The starting design was a 69-residue helical minibinder modelled against a bacterial MqsR family toxin of a type II toxin-antitoxin system. Its second and fourth helices lay against a target helix and nearby loops. All structures and the effects of all sequence changes were computed, not measured.

Target sequence: MEKRPPHCKLAVVKSLLAAGKVRATVSALAGGAALGFGFEEIVGVIAALAPRDFYKSMTTHADHRIWQDVYRPKTPAGDVYLKLTVIDDVLIVSFKER

Starting binder sequence: MKTLEELARAYMRASREEKRRILRKIAEIYRRGEGSEREIVELFARLTNGDREAAEIYLAAIKEILENQ

In silico complex, binder last:
Amino acid sequence: MEKRPPHCKLAVVKSLLAAGKVRATVSALAGGAALGFGFEEIVGVIAALAPRDFYKSMTTHADHRIWQDVYRPKTPAGDVYLKLTVIDDVLIVSFKER
Amino acid sequence: MKTLEELARAYMRASREEKRRILRKIAEIYRRGEGSEREIVELFARLTNGDREAAEIYLAAIKEILENQ
Repeated sequence: MEKRPPHCKLAVVKSLLAAGKVRATVSALAGGAALGFGFEEIVGVIAALAPRDFYKSMTTHADHRIWQDVYRPKTPAGDVYLKLTVIDDVLIVSFKER
Repeated sequence: MKTLEELARAYMRASREEKRRILRKIAEIYRRGEGSEREIVELFARLTNGDREAAEIYLAAIKEILENQ
């Protein structure tokens, strides 16, 4: 299932980042590392997101009640596909070259 | 040609763009069968003061690089 508006407002995401409430999956960390990005560099990309970077929201295959927001920002490593969700904190689900 | 260990040490101190380039060199060594998964994980675990979780992430990154060739 997909939708146009972000499931979680970008301002809320950025507020959670500023509070240090952010973590990443192994998959996101591996994708980042492949581009030379560590965790703090990935967080920096999210902190610099603009509304125009938003691509779509989609549900997980495992649970259609869980929404993930997809962004496609330009970074120093090129164009990136970034997927995140908000539970209690920001969970970075995917970070890879587009 | 640099050894796997020399590349991993260089990786740990490199800038982002250098890290990307070095990891690709390590991935090529792995692709040719000239370095095993165990060897790569043990090397990075040693260089990160026993952080095996981080070492497994680097191995996963190497595999991702090869899948996207």

On binder helix 2, Arg16 packed against target Gly36, Phe37, Pro76 and Ala77. Binder Arg20 rested on target Leu35, hydrogen-bonded to the Ala77 backbone and formed a salt bridge with Glu97. On helix 4, Ile57 met target Leu29, Ala61 sat against target Ala30, Ala33 and Ala34, Glu64 hydrogen-bonded to the target's Gly31 backbone, and Ile65 touched target Ala34. Every mutation below was made in the binder, and each trial was compared with the running best, initially this design.

## Trial 1

Mutating arginine 16 to valine, serine 36 to threonine and alanine 60 to glutamate was computed to be strongly unfavorable. Val16 kept target Gly36 and Phe37 but fell short of Pro76 and Ala77, suggesting that length mattered there. Glu60 packed on target Ala30, and binder Thr36 made no steady contact. New contacts from binder Lys19 to target Gly36 and binder Arg24 to target Glu97 did not compensate.

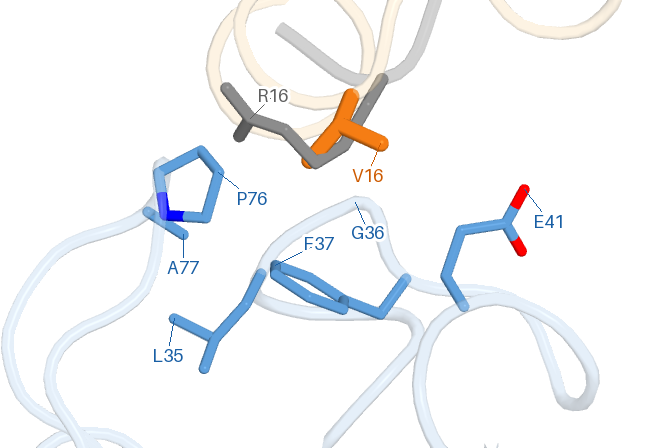
Arginine 16 to valine near target Gly36, Phe37, Pro76 and Ala77, with the old side chain gray, the new one orange and target residues blue. Only one of the repeated predictions is pictured each time, with dashes for its possible hydrogen bonds; a bond that most other predictions lack is treated as absent in the text.

## Trial 2

Lysine 19 to asparagine, arginine 20 to tryptophan and alanine 60 to valine were together predicted to be highly damaging. The binder adopted another pose, with Asn19 grazing target Arg65 and Val60 against target Leu91. Trp20, unable to form a salt bridge, held none of the arginine's contacts.

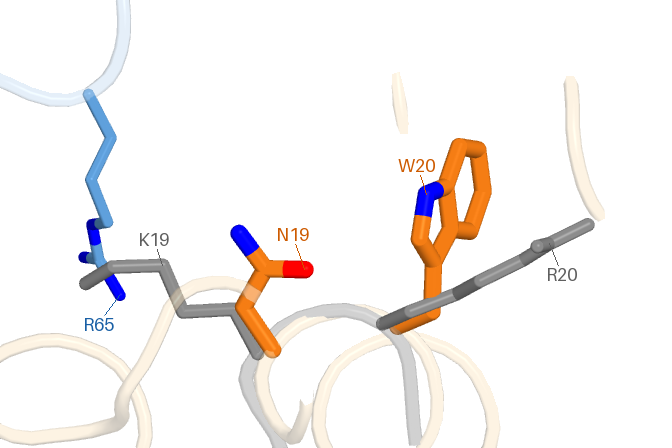
Arginine 20 to tryptophan and lysine 19 to asparagine, with target Arg65 and the old binder laid onto the new pose.

## Trial 3

A variant combining arginine 16 to leucine, isoleucine 57 to tyrosine and glutamate 64 to alanine was computed to be very unfavorable. It could not be placed reliably on the target. The mutations altered the packing on the target's loops and Leu29 and removed the side chain bonded to Gly31, so no single cause could be identified.

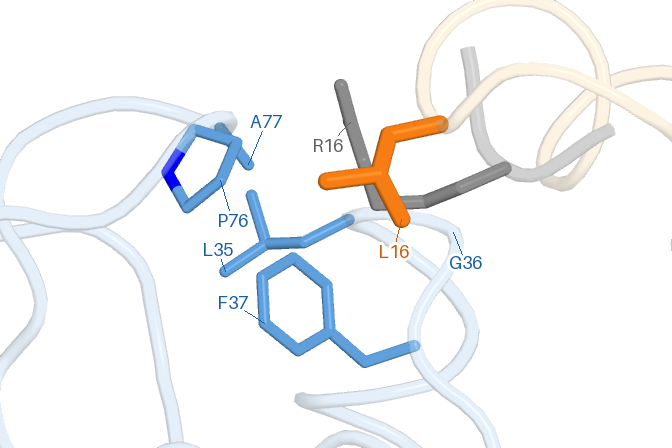
Arginine 16 to leucine beside target Gly36, Phe37, Pro76 and Ala77.

## Trial 4

Changing leucine 23 to tryptophan, alanine 61 to phenylalanine and glutamate 64 to glutamine was predicted to be severely damaging. No dependable pose emerged. Binder Ala61 had fitted closely against three target alanines, and Leu23 had brushed two of them, so aromatic rings may have held the helices apart.

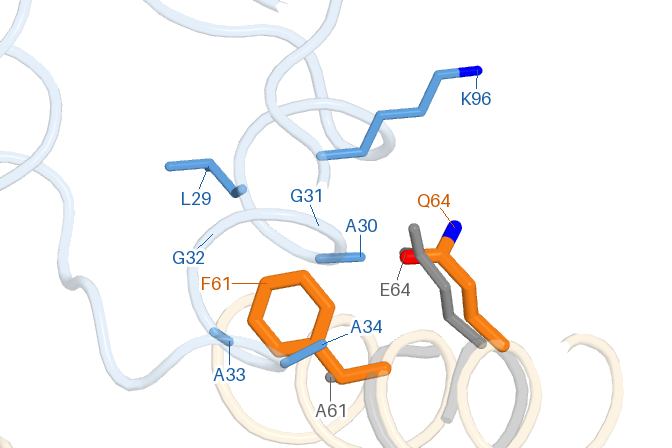
Alanine 61 to phenylalanine and glutamate 64 to glutamine, laid onto the earlier pose near target Ala30, Gly31, Ala33 and Ala34.

## Trial 5

Arginine 20 to alanine, isoleucine 57 to valine and tyrosine 58 to tryptophan proved strongly unfavorable in the computation. Ala20 still touched target Leu35 and Val57 still touched target Leu29, but the bonds to target Ala77 and Glu97 were gone, a plausible source of the decline. Trp58 found no steady partner, and binder Ala61 lost target Ala34.

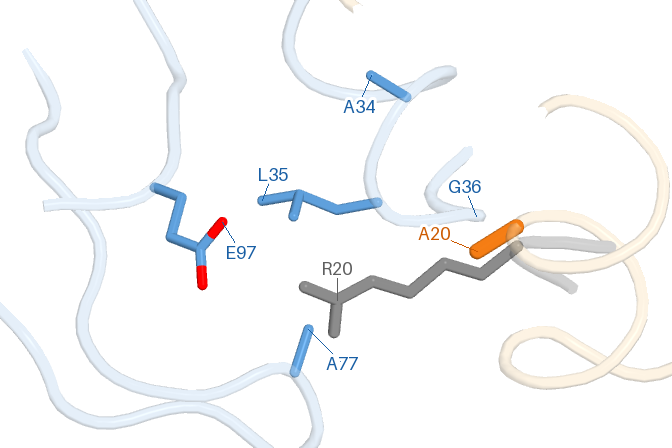
Arginine 20 to alanine with target Leu35, Ala77 and Glu97.

## Trial 6

The combination of arginine 16 to histidine, lysine 19 to arginine and isoleucine 65 to tryptophan was predicted to be highly damaging. The binder's placement became uncertain. Histidine may have lacked the reach to span the target's loops, or tryptophan may have crowded target Ala34. The effect at position 19, previously just touching target Gly36, could not be separated.

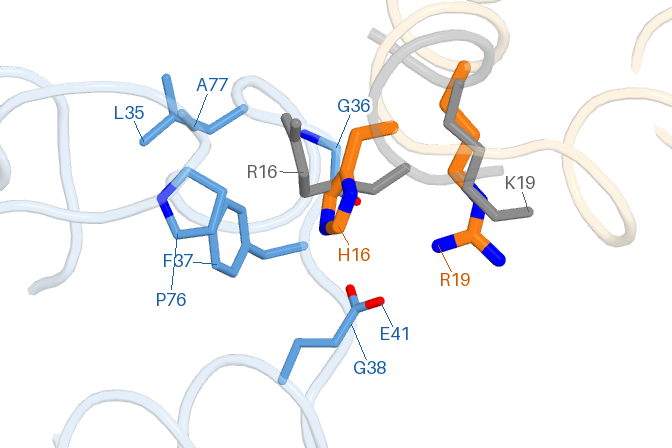
Arginine 16 to histidine and lysine 19 to arginine near target Gly36, Phe37 and Glu41.

## Trial 7

Isoleucine 57 to valine with alanine 61 to aspartate was computed to be very unfavorable. No convincing complex formed. Val57 had still reached target Leu29 in trial 5, so the likelier problem was Asp61, whose charge would have been buried against nonpolar target alanines.

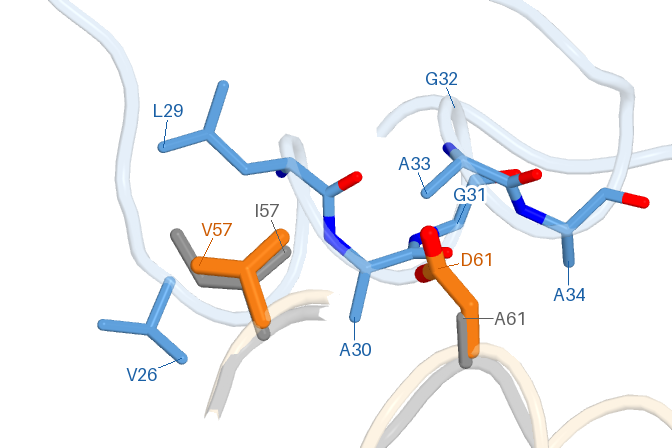
Alanine 61 to aspartate and isoleucine 57 to valine, laid onto the earlier pose by target Leu29, Ala30, Ala33 and Ala34.

## Trial 8

Mutation of arginine 20 to lysine, leucine 23 to glutamate and alanine 60 to valine was predicted to be damaging. The pose shifted, leaving Lys20 at the edge of target Asp88, Val60 against target Arg23 and Leu91, and Glu23 without a stable contact. In this combination, a positive charge at position 20 was not enough to preserve the arginine's interactions.

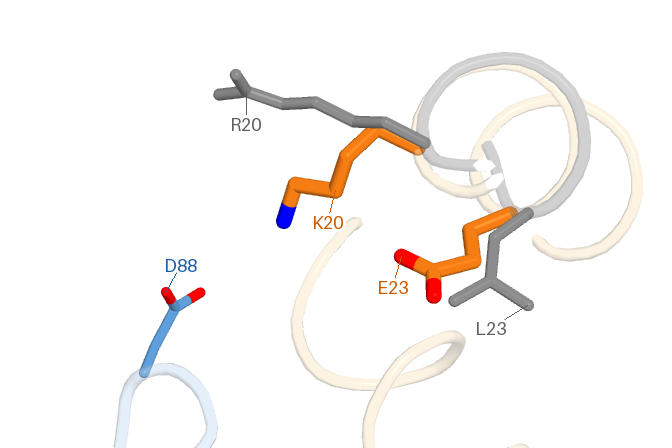
Arginine 20 to lysine and leucine 23 to glutamate, with target Asp88 and the old binder laid onto the new pose.

## Trial 9

Together, arginine 20 to glutamine, alanine 60 to histidine and alanine 61 to asparagine were computed to be strongly unfavorable. The pose was unresolved. Neutral glutamine could not replace the salt bridge to target Glu97, and asparagine brought a larger, polar group to the target's alanine patch; either may have contributed.

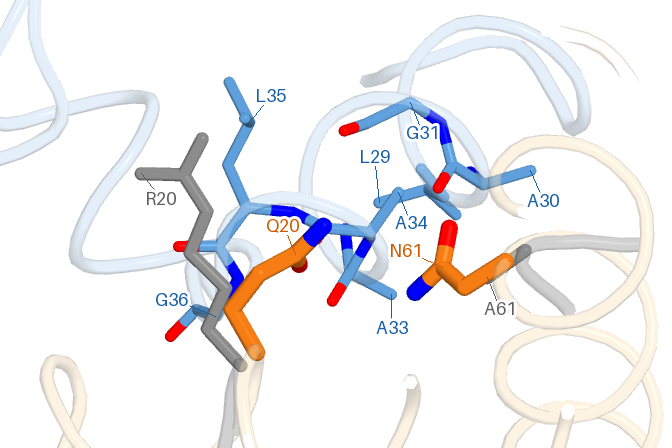
Arginine 20 to glutamine and alanine 61 to asparagine, laid onto the earlier pose near target Ala30, Ala33, Ala34 and Leu35.

## Trial 10

For arginine 16 to threonine, arginine 20 to methionine and alanine 60 to methionine, the predicted effect was severely damaging. The binder had no reliable position. Both arginines that had gripped the target's loops were absent, which probably obscured any effect of Met60.

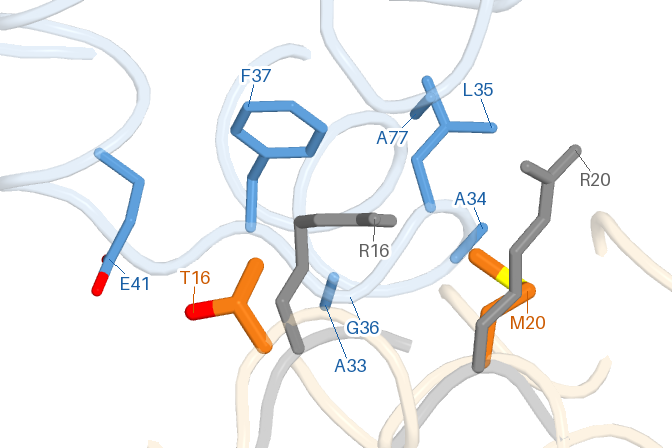
Arginine 16 to threonine and arginine 20 to methionine, laid onto the earlier pose by target Leu35, Gly36, Phe37 and Ala77.

## Trial 11

Pairing leucine 23 to tyrosine with alanine 61 to glycine was computed to be very unfavorable. No trustworthy pose was obtained. Glycine removed the methyl group that had met the target's alanines and tends to destabilize helices, while tyrosine may have crowded target Ala33 and Ala34.

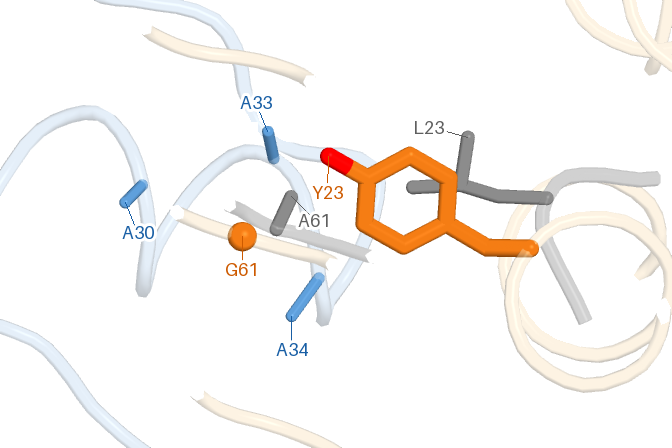
Alanine 61 to glycine and leucine 23 to tyrosine with target Ala30, Ala33 and Ala34.

## Trial 12

Isoleucine 57 to phenylalanine and isoleucine 65 to asparagine were jointly predicted to be highly damaging. The complex was poorly defined. The isoleucines had packed on target Leu29 and Ala34, respectively, and a rigid ring and a polar amide may have been poor substitutes on that nonpolar surface.

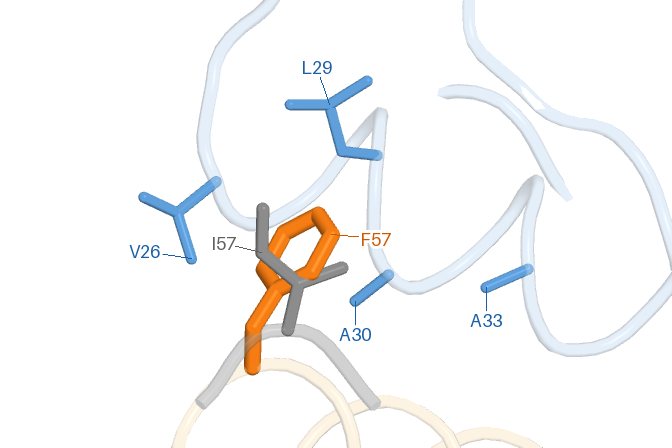
Isoleucine 57 to phenylalanine beside target Val26, Leu29, Ala30 and Ala33.

## Trial 13

Introducing isoleucine 57 to phenylalanine, alanine 61 to glutamate and isoleucine 65 to phenylalanine was computed to be strongly unfavorable. The binder did not settle into a clear pose. Three side chains facing the target helix had grown, and one had gained a charge, which probably prevented close approach.

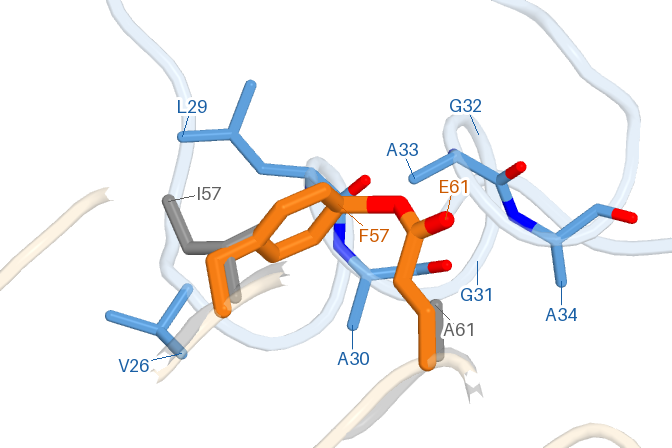
Isoleucine 57 to phenylalanine and alanine 61 to glutamate, laid onto the earlier pose near target Leu29, Ala30, Ala33 and Ala34.

## Trial 14

The set of arginine 20 to glycine, alanine 61 to leucine and isoleucine 65 to leucine was predicted to be severely damaging. No credible arrangement was found. Leucine suited the target's alanines in polarity but may have been too large at position 61, although losing Arg20's bonds could also explain the result.

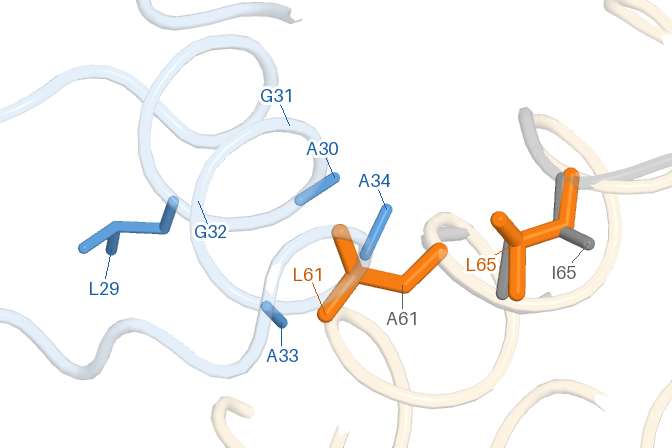
Alanine 61 to leucine and isoleucine 65 to leucine, laid onto the earlier pose by target Ala30, Ala33 and Ala34.

## Trial 15

Arginine 16 to glutamine, leucine 23 to valine and isoleucine 57 to leucine were computed to be very unfavorable as a group. The pose was again indeterminate. The last two mutations were conservative, pointing tentatively to the loss of Arg16's packing across the target's loops.

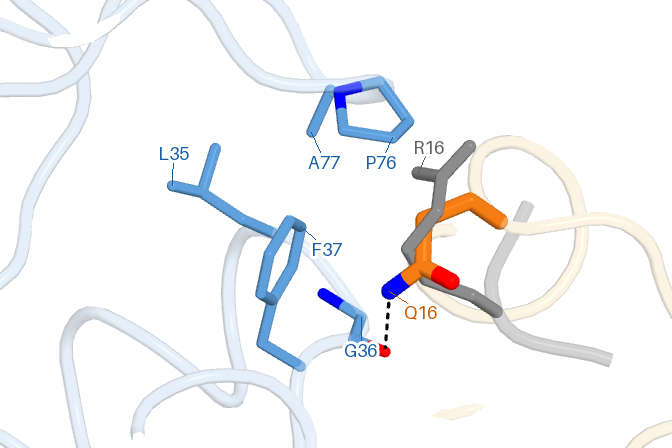
Arginine 16 to glutamine with target Gly36, Phe37, Pro76 and Ala77.

## Trial 16

Mutating lysine 2 to leucine, lysine 19 to arginine and alanine 60 to methionine was predicted to be advantageous. Where Lys19 had only skimmed target Gly36, Arg19 hydrogen-bonded to its backbone and formed a salt bridge with target Glu41. Met60 packed on target Val26 and Ala30, extending the alanine's marginal contact, and binder Ile57 also gained Ala30. Leu2 made no steady contact.

Positions 19 and 60 probably accounted for the gain, though neither was isolated. Both mutations had appeared in unfavorable variants, but always with Arg16 removed. All three mutations were carried into the new running best.

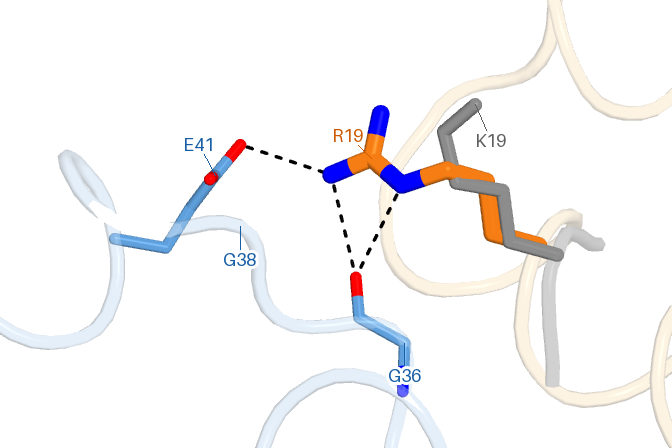
Lysine 19 to arginine beside target Gly36, Gly38 and Glu41.

## Trial 17

Against the updated running best, arginine 16 to proline with methionine 60 to isoleucine was computed to be unfavorable. Pro16 kept target Phe37 but lost Gly36 and Pro76, while Ile60 kept target Ala30 but lost Val26. Shorter reach was a likely cause, and proline may also have strained helix 2. Added packing of binder Arg19 on target Gly36 and binder Tyr58 on target Ala33 did not offset the losses.

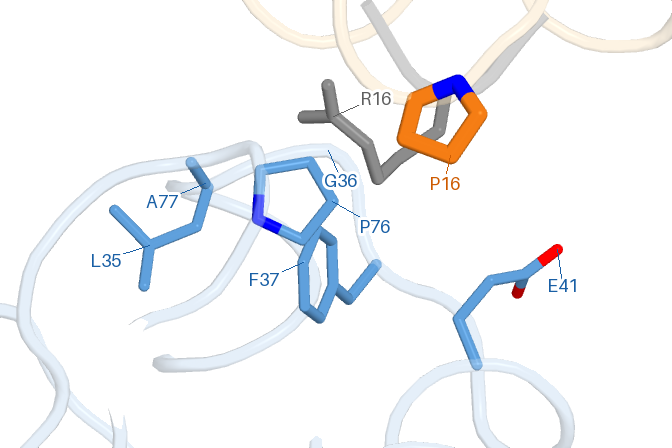
Arginine 16 to proline near target Gly36, Phe37 and Pro76.

## Trial 18

Arginine 16 to isoleucine, arginine 19 to asparagine and leucine 23 to glutamate were predicted to be highly damaging. The binder moved to a different pose, in which Ile16 and Asn19 only grazed target Arg65 and Glu23 had no lasting partner. Losing both arginines' hold on the target's Gly36 loop, along with the Glu41 salt bridge, plausibly released the original arrangement.

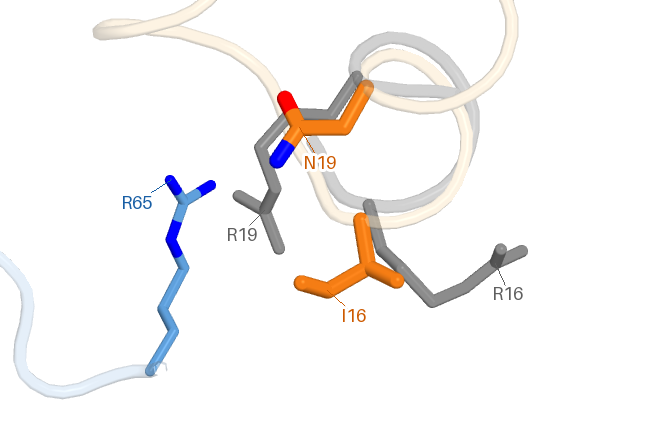
Arginine 16 to isoleucine and arginine 19 to asparagine, with target Arg65 and the old binder laid onto the new pose.

## Trial 19

Tyrosine 58 to valine with glutamate 64 to isoleucine was computed to be favorable. In the running best, Glu64 had made only glancing contact with target Ala30, Gly31 and Lys96, whereas Ile64 packed on Ala30 and Ala34. Val58 gave up the tyrosine's slight contact with target Ala33, and binder Ala61 lost target Ala30. Nonpolar coverage of the alanines by Ile64 was the likelier benefit, although it was not tested alone. Both mutations were kept.

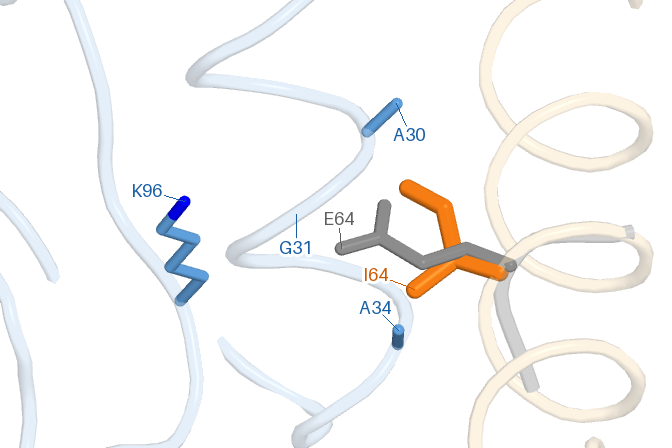
Glutamate 64 to isoleucine with target Ala30, Gly31, Ala34 and Lys96.

## Final design and target preferences

The best design overall came from trial 19 and carried Leu2, Arg19, Val58, Met60 and Ile64. It was computed to be far more favorable than the start, with a confidently predicted interface.

Final binder sequence: MLTLEELARAYMRASREERRRILRKIAEIYRRGEGSEREIVELFARLTNGDREAAEIVLMAIKIILENQ

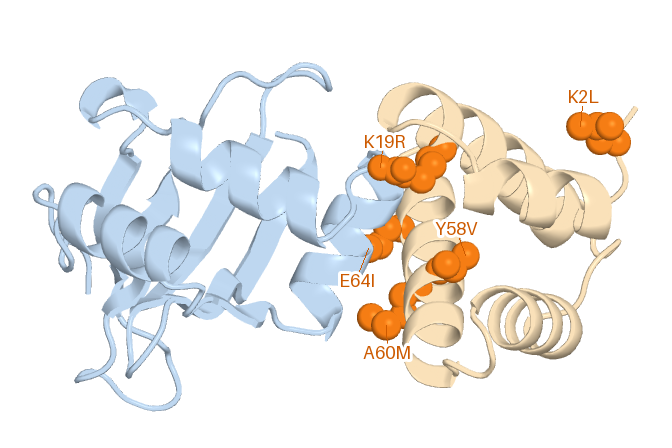
The final complex, with the target pale blue, the binder pale orange and side chains that differ from the start as orange spheres.

The predictions favored three arginines on binder helix 2, probably because arginine combines a long packing surface with a charged, hydrogen-bonding tip. Arg16 spanned target Gly36, Phe37, Pro76 and Ala77 and bonded to the Leu35 backbone. Arg19 engaged the target's Gly36 backbone and Glu41, and Arg20 engaged target Leu35, the Ala77 backbone and Glu97.

On helix 4, they favored nonpolar side chains sized to the target's alanine-rich helix. Ile57 covered target Leu29 and Ala30, the long Met60 reached Val26 and Ala30, and the small Ala61 fitted against Ala33 and Ala34. Ile64 covered target Ala30 and Ala34, and Ile65 added to the packing on Ala34.

The predictions argued against replacing binder Arg16, Arg20 or Ala61, and against aromatic rings at binder positions 23, 57 and 65. Because every trial combined mutations, these preferences were inferred from recurring patterns rather than established one residue at a time.